Interviewer: What chemical problem does this site pose?

Designer: The target, a bacterial ArsR-family transcriptional regulator, mixes exposed aromatic rings with arginines, serines and glutamines. A small binder has to cover the rings while satisfying the polar groups between them. Every structure and outcome here is computed, not measured in an assay.

Interviewer: The target sequence is: MIDKQDTQAGQYDSQAQIFKVLTHPARLAILDILRDGEHCVCHMEAYLGYRQSYISQQLSVLREAGLIQDRRDGWNIFYRVANERIFEVLDAMRRITGQDSFKMMAPKTACTCPKCSRNAAANG

The starting minibinder is: RKELERQLDEAFEKALEYFKYFAELWYEIFGEEVGADMANVTLDEVKEDVKDYDGGDEALYYFQKELEYEDEGHRLERLLN

In silico complex, binder last:
């Protein structure tokens, strides 16, 4: 009992922190962008229309919570979800709120990220 | 080129650093995270929001610095195409 006085609270603290991170609409939108693979900040800028420092801050919060990972490729940083089971949580919440359909976001501006540029060249 | 790409990375790193300082003070002042409705706010709007609070001048300073580094980053992006 004595040496376990905060073990139960510690378990709930980690879960609560993840939910706290998920209660931010911009972070939910970023996670939905990452459903189909890794992406860079410029891709997220094109889809969300937010300033880069704002998106980067949200990515920092997501990464520190362990929900996404990054990798550097030259000067580009690509982000991906750390564990795809997060989408089970998001999808369950949509069912609870009555929003059980997923709508794909359309980009607000042309995306010049390496991945999107490579795909454009292949289609051309 | 490589030097411009390095300067670009540094500018956005600094912008993020000052945004984090701003966000910390914002949380201290208002008890809430900076929301998406502030993703594109202007300096004047931030000034109005914080003008009557302790720490407001410091928060405004950090937000101004964030904008300066972000503008520098976008300027460098235009040079790189």

Each variant is built on and compared with the incumbent, the best design so far. What does D9→E + E66→M do?

Designer: Binder D9 rests against target W75, while binder E66 makes a salt bridge to target R51 and a hydrogen bond to S53. The variant is expected to be a stronger binder and becomes the incumbent. E9 forms a salt bridge with target R72, and M66 lies against R51 and S53. Longer reach and nonpolar packing may both help, but other contacts shift too, and neither mutation is isolated.

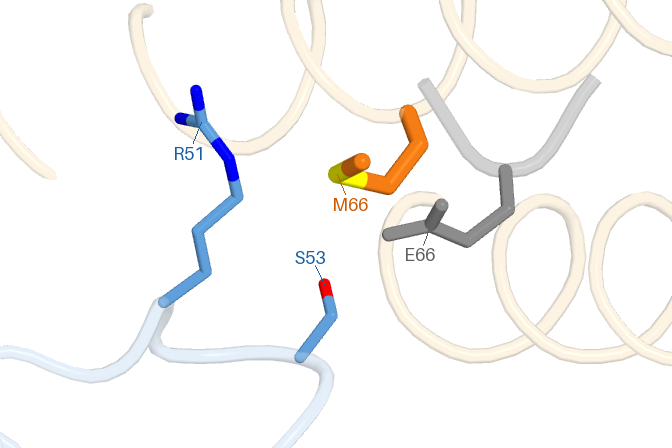
E66→M beside target R51 and S53, with the old side chain gray, the new one orange and target residues blue. Each close-up shows one of several predicted models, with close polar atoms joined by dashes; the text goes by what most predictions agree on, which may be fewer bonds.

Interviewer: And E5→Y + E70→K?

Designer: Binder E5 touches target W75. In helix 3, binder E70 pairs with target R51 and hydrogen-bonds to the Q52 and S53 backbone and the S53 side chain. A much weaker binder is expected, with no reliable placement. Lysine probably repels R51 and cannot accept those bonds, though Y5 may contribute.

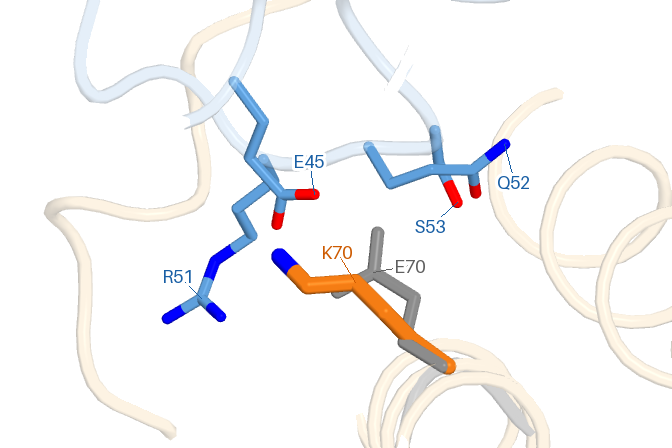
E70→K overlaid on the earlier pose, near target R51, Q52 and S53.

Interviewer: What about E5→L + E77→L?

Designer: Binder E5 leans on target W75, and binder E77 only grazes C42, W75 and T112. This is expected to bind far more weakly, and its position is uncertain. Those modest contacts don't explain the drop.

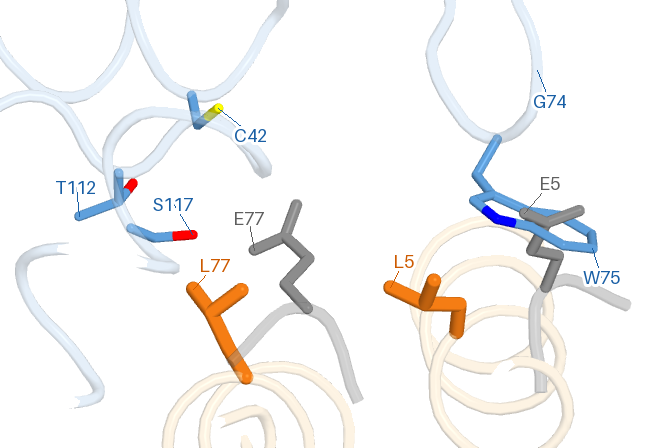
E5→L + E77→L near target C42, W75 and T112.

Interviewer: How does A36→W fare?

Designer: Binder A36, in a loop, sits against target Y50 and Y54, with a backbone hydrogen bond to Y54. The expectation is a much weaker binder, lacking a dependable pose. Tryptophan is probably too bulky beside those rings.

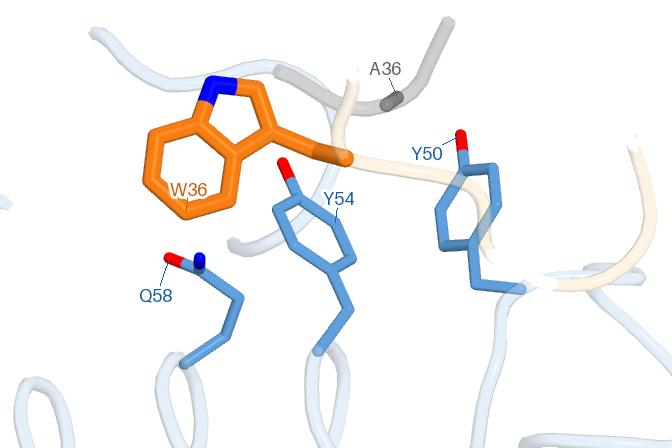
A36→W overlaid on the earlier pose, near target Y50, Y54 and Q58.

Interviewer: And L67→K?

Designer: Binder L67, in helix 3, lies against target R51. The variant is expected to be a far weaker binder, and no convincing complex emerges. Placing a positive charge beside that arginine is a plausible cause.

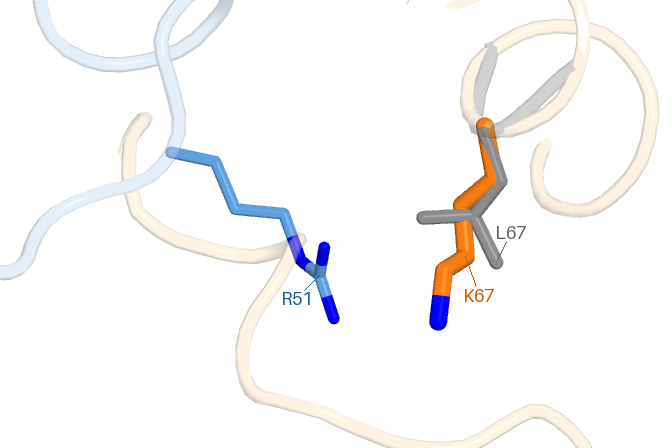
L67→K overlaid on the earlier pose, beside target R51.

Interviewer: What comes of A15→R + A36→T + E77→A?

Designer: Binder A15 has a backbone hydrogen bond to target S53, A36 meets the two target tyrosines, and E77 is peripheral. Together they give what is expected to be a much weaker binder, with no settled orientation. Arginine may crowd S53, but the three effects can't be separated.

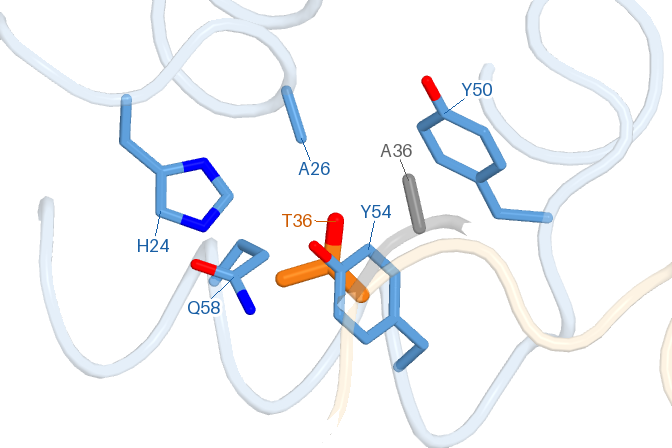
A36→T overlaid on the earlier pose, near target A26, Y50 and Y54.

Interviewer: And A15→Y alone?

Designer: Binder A15, in helix 1, is close enough to target S53 for that backbone bond. A far weaker binder is expected, without a trustworthy pose. Tyrosine keeps the same backbone groups, so the likelier problem is room for its ring.

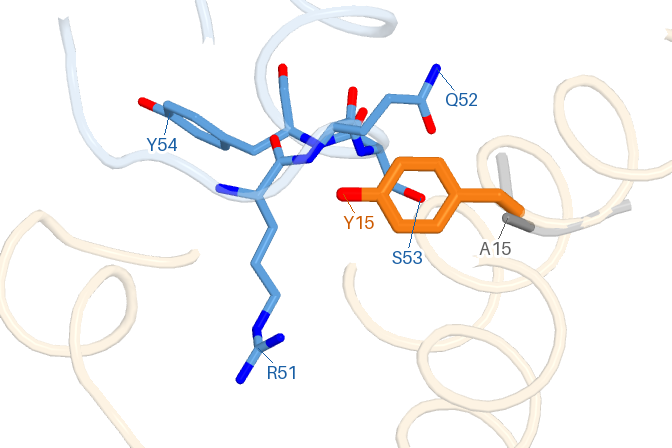
A15→Y overlaid on the earlier pose, near target R51, Q52, S53 and Y54.

Interviewer: What about E5→K + L8→M + E70→M?

Designer: Binder E5 and L8 touch target W75, and E70 holds its polar network around target R51 to S53. This variant is expected to bind much more weakly, and its docking is unresolved. Methionine cannot replace the carboxylate's bonds, although the other mutations may matter too.

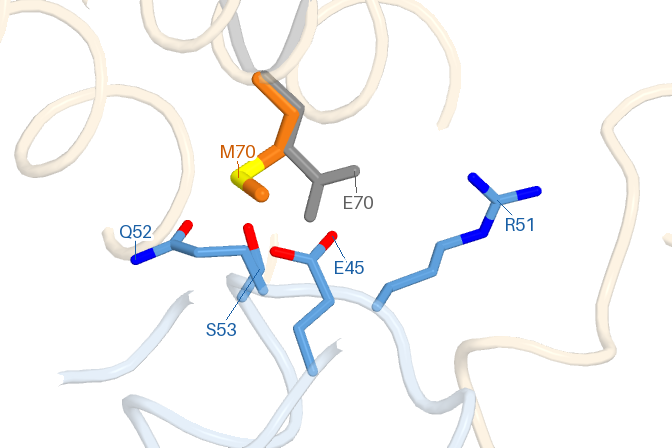
E70→M overlaid on the earlier pose, near target R51, Q52 and S53.

Interviewer: What does E70→A do by itself?

Designer: It removes the binder side chain linking target R51, Q52 and S53. The result is expected to be a far weaker binder, with no credible placement. Alanine adds neither bulk nor positive charge, so losing the glutamate appears sufficient. Its carboxylate likely anchors the binder by pairing with arginine while accepting hydrogen bonds.

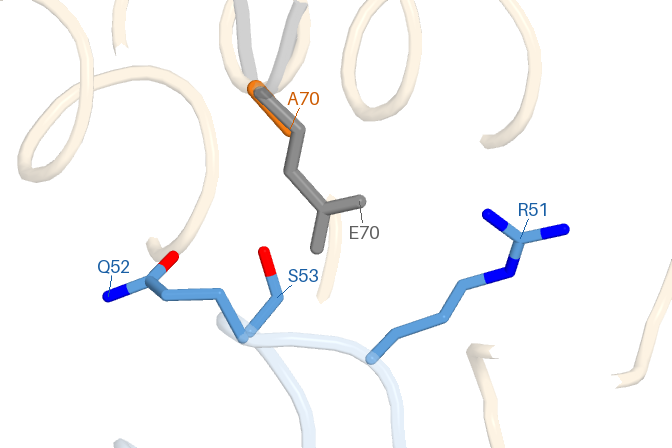
E70→A overlaid on the earlier pose, near target R51, Q52 and S53.

Interviewer: And M38→Y?

Designer: Binder M38, in the loop, only brushes target R51. The variant is expected to be a comparable binder, so the incumbent stays. Tyrosine makes just as little contact, which probably explains the tolerance, despite some shifts elsewhere.

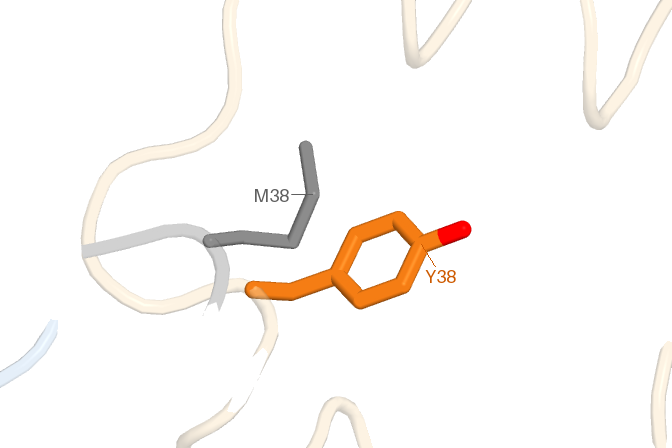
M38→Y, with no target residue close enough to be drawn.

Interviewer: How about G35→P?

Designer: Binder G35, in the same loop, has only marginal contact with target Y54. This is expected to be a much stronger binder, and it becomes the incumbent. P35 makes a backbone hydrogen bond to Y54. Binder E33 regains a salt bridge to target R27, and K20 a hydrogen bond to S60, while a few other contacts go. Those two also return with M38→Y, so the better explanation may be that proline stiffens the loop in a suitable shape.

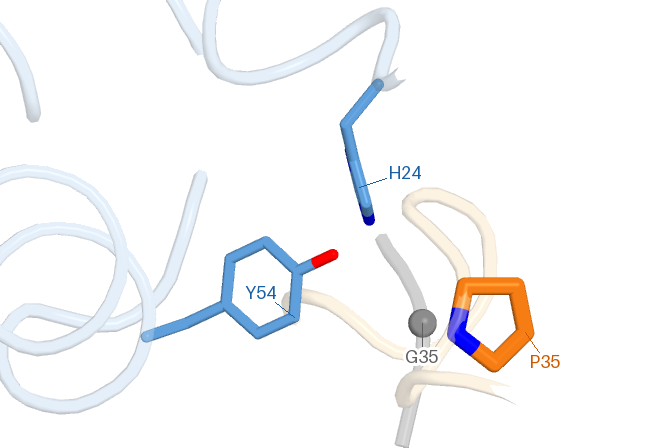
G35→P near target H24 and Y54.

Interviewer: What happens with L16→G?

Designer: Binder L16, in helix 1, packs against target S56 and Q57. A much weaker binder is expected. Glycine merely skims target S53, and binder K20 loses its bond to S60. Removing leucine probably leaves a gap, and glycine may also loosen the helix.

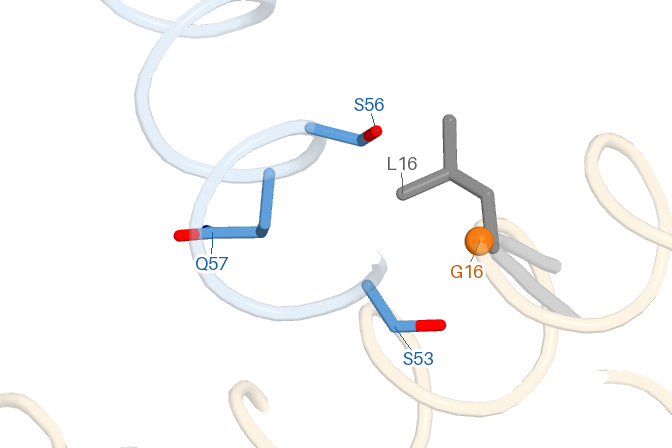
L16→G near target S53, S56 and Q57.

Interviewer: And A36→V + M38→E + H74→Y?

Designer: Binder A36 now offers just its backbone bond to target Y54, M38 has no consistent partner, and H74 touches target Q52. The combination is expected to be a stronger binder and takes over as incumbent. V36 keeps the backbone bond and nestles against target A26 and Y50, Y74 hydrogen-bonds to target E45, and E38 remains unengaged. Valine may fill space that tryptophan overfills, but no single mutation can be credited.

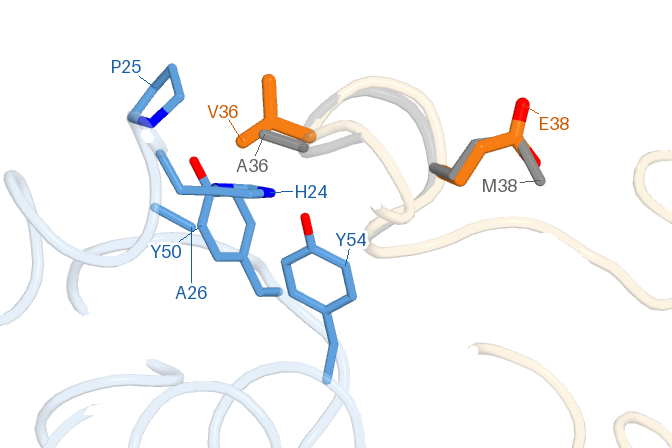
A36→V + M38→E near target A26, Y50 and Y54.

Interviewer: What about F19→A + E70→M?

Designer: Binder F19 covers target S53, Y54 and Q57, beside the patch that E70 bonds to. The variant is expected to bind far more weakly, with no reliable pose. Alanine would cover less surface, but losing E70 could account for the result alone.

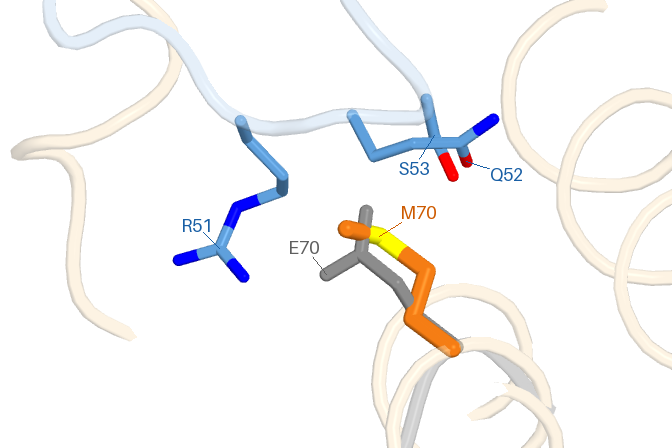
E70→M overlaid on the earlier pose, near target R51, Q52 and S53.

Interviewer: And F19→L + E70→R?

Designer: These replace the same binder ring against target Y54 and the same partner for target R51. A much weaker binder is again expected, its placement uncertain. Arginine facing arginine is probably unfavorable, which leaves open whether leucine could serve at 19.

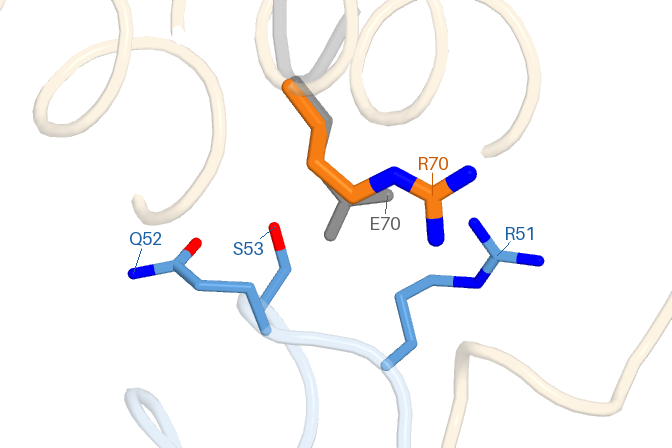
E70→R overlaid on the earlier pose, near target R51, Q52 and S53.

Interviewer: How does L16→F + N40→I fare?

Designer: Binder L16 contacts target S56 and Q57, and binder N40 hydrogen-bonds to the backbone of target G49. This is expected to be a far weaker binder. F16 still meets both residues, but I40 hardly reaches the target, and binder K20 and L80 lose their contacts with S60 and W75. The missing asparagine bond, the larger ring or both could be responsible.

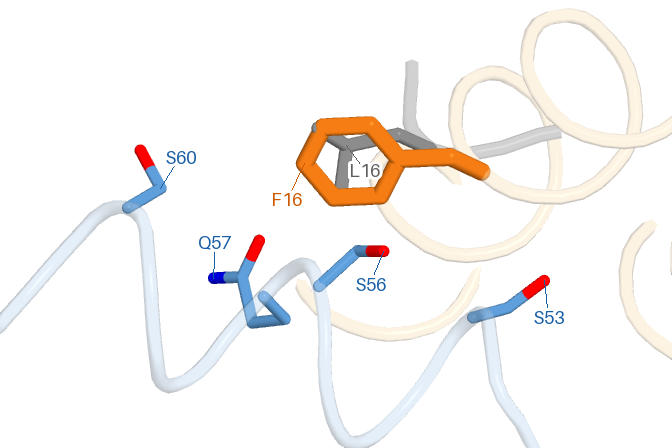
L16→F near target S56, Q57 and S60.

Interviewer: And V34→E + V36→M?

Designer: Binder V34 lies against target Y54 and makes backbone hydrogen bonds to it and H24, while V36 touches target A26 and Y50. The expectation is a much weaker binder. E34 barely reaches Y54, and M36 keeps its backbone bond but packs against target H24 and P25 instead. Binder P35 and A39 lose backbone bonds, suggesting that the pair unseats the loop.

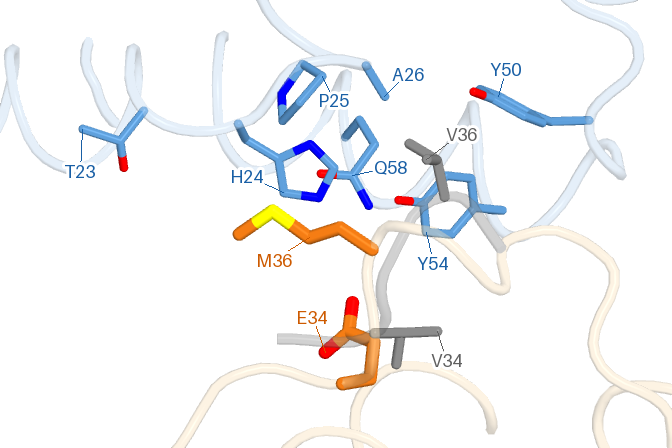
V34→E + V36→M near target H24, P25, A26, Y50 and Y54.

Interviewer: Which design comes out best?

Designer: The one carrying D9→E + G35→P + A36→V + M38→E + E66→M + H74→Y. It is expected to be a much stronger binder than the start, with a confidently modelled interface.

Its sequence is: RKELERQLEEAFEKALEYFKYFAELWYEIFGEEVPVDEANVTLDEVKEDVKDYDGGDEALYYFQKMLEYEDEGYRLERLLN

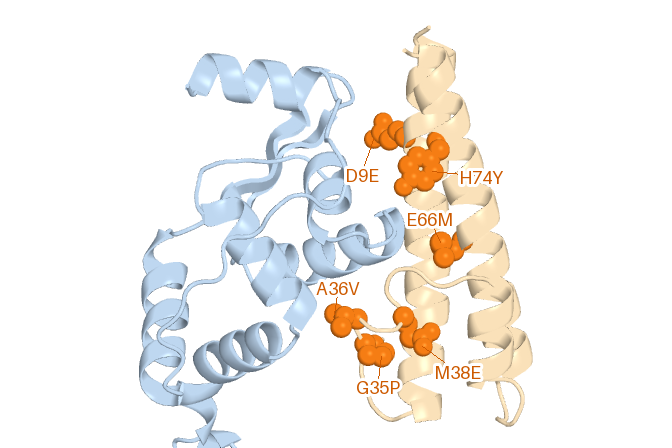
The final complex, with the target pale blue, the binder pale orange and side chains that differ from the start as orange spheres.

Interviewer: So what does this target want from a binder?

Designer: The predictions favor glutamate at binder position 70, engaging target R51, Q52 and S53, with uncharged M66 and L67 nearby. They favor a firm loop whose backbone bonds to target H24, R51 and Y54, with proline at 35 and compact nonpolar residues at 34 and 36. Helix 1 does best with a small residue at 15 and leucine at 16 against target S56 and Q57.

The best design also has binder F19 against target Y54, E5 and L80 against W75, and polar links from E9 to R72, N40 to G49 and Y74 to E45, though their individual worth is unresolved. Position 38 appears tolerant. The predictions argue against replacing E70, putting positive charge beside target R51, large rings at binder 15 or 36, and glycine at 16.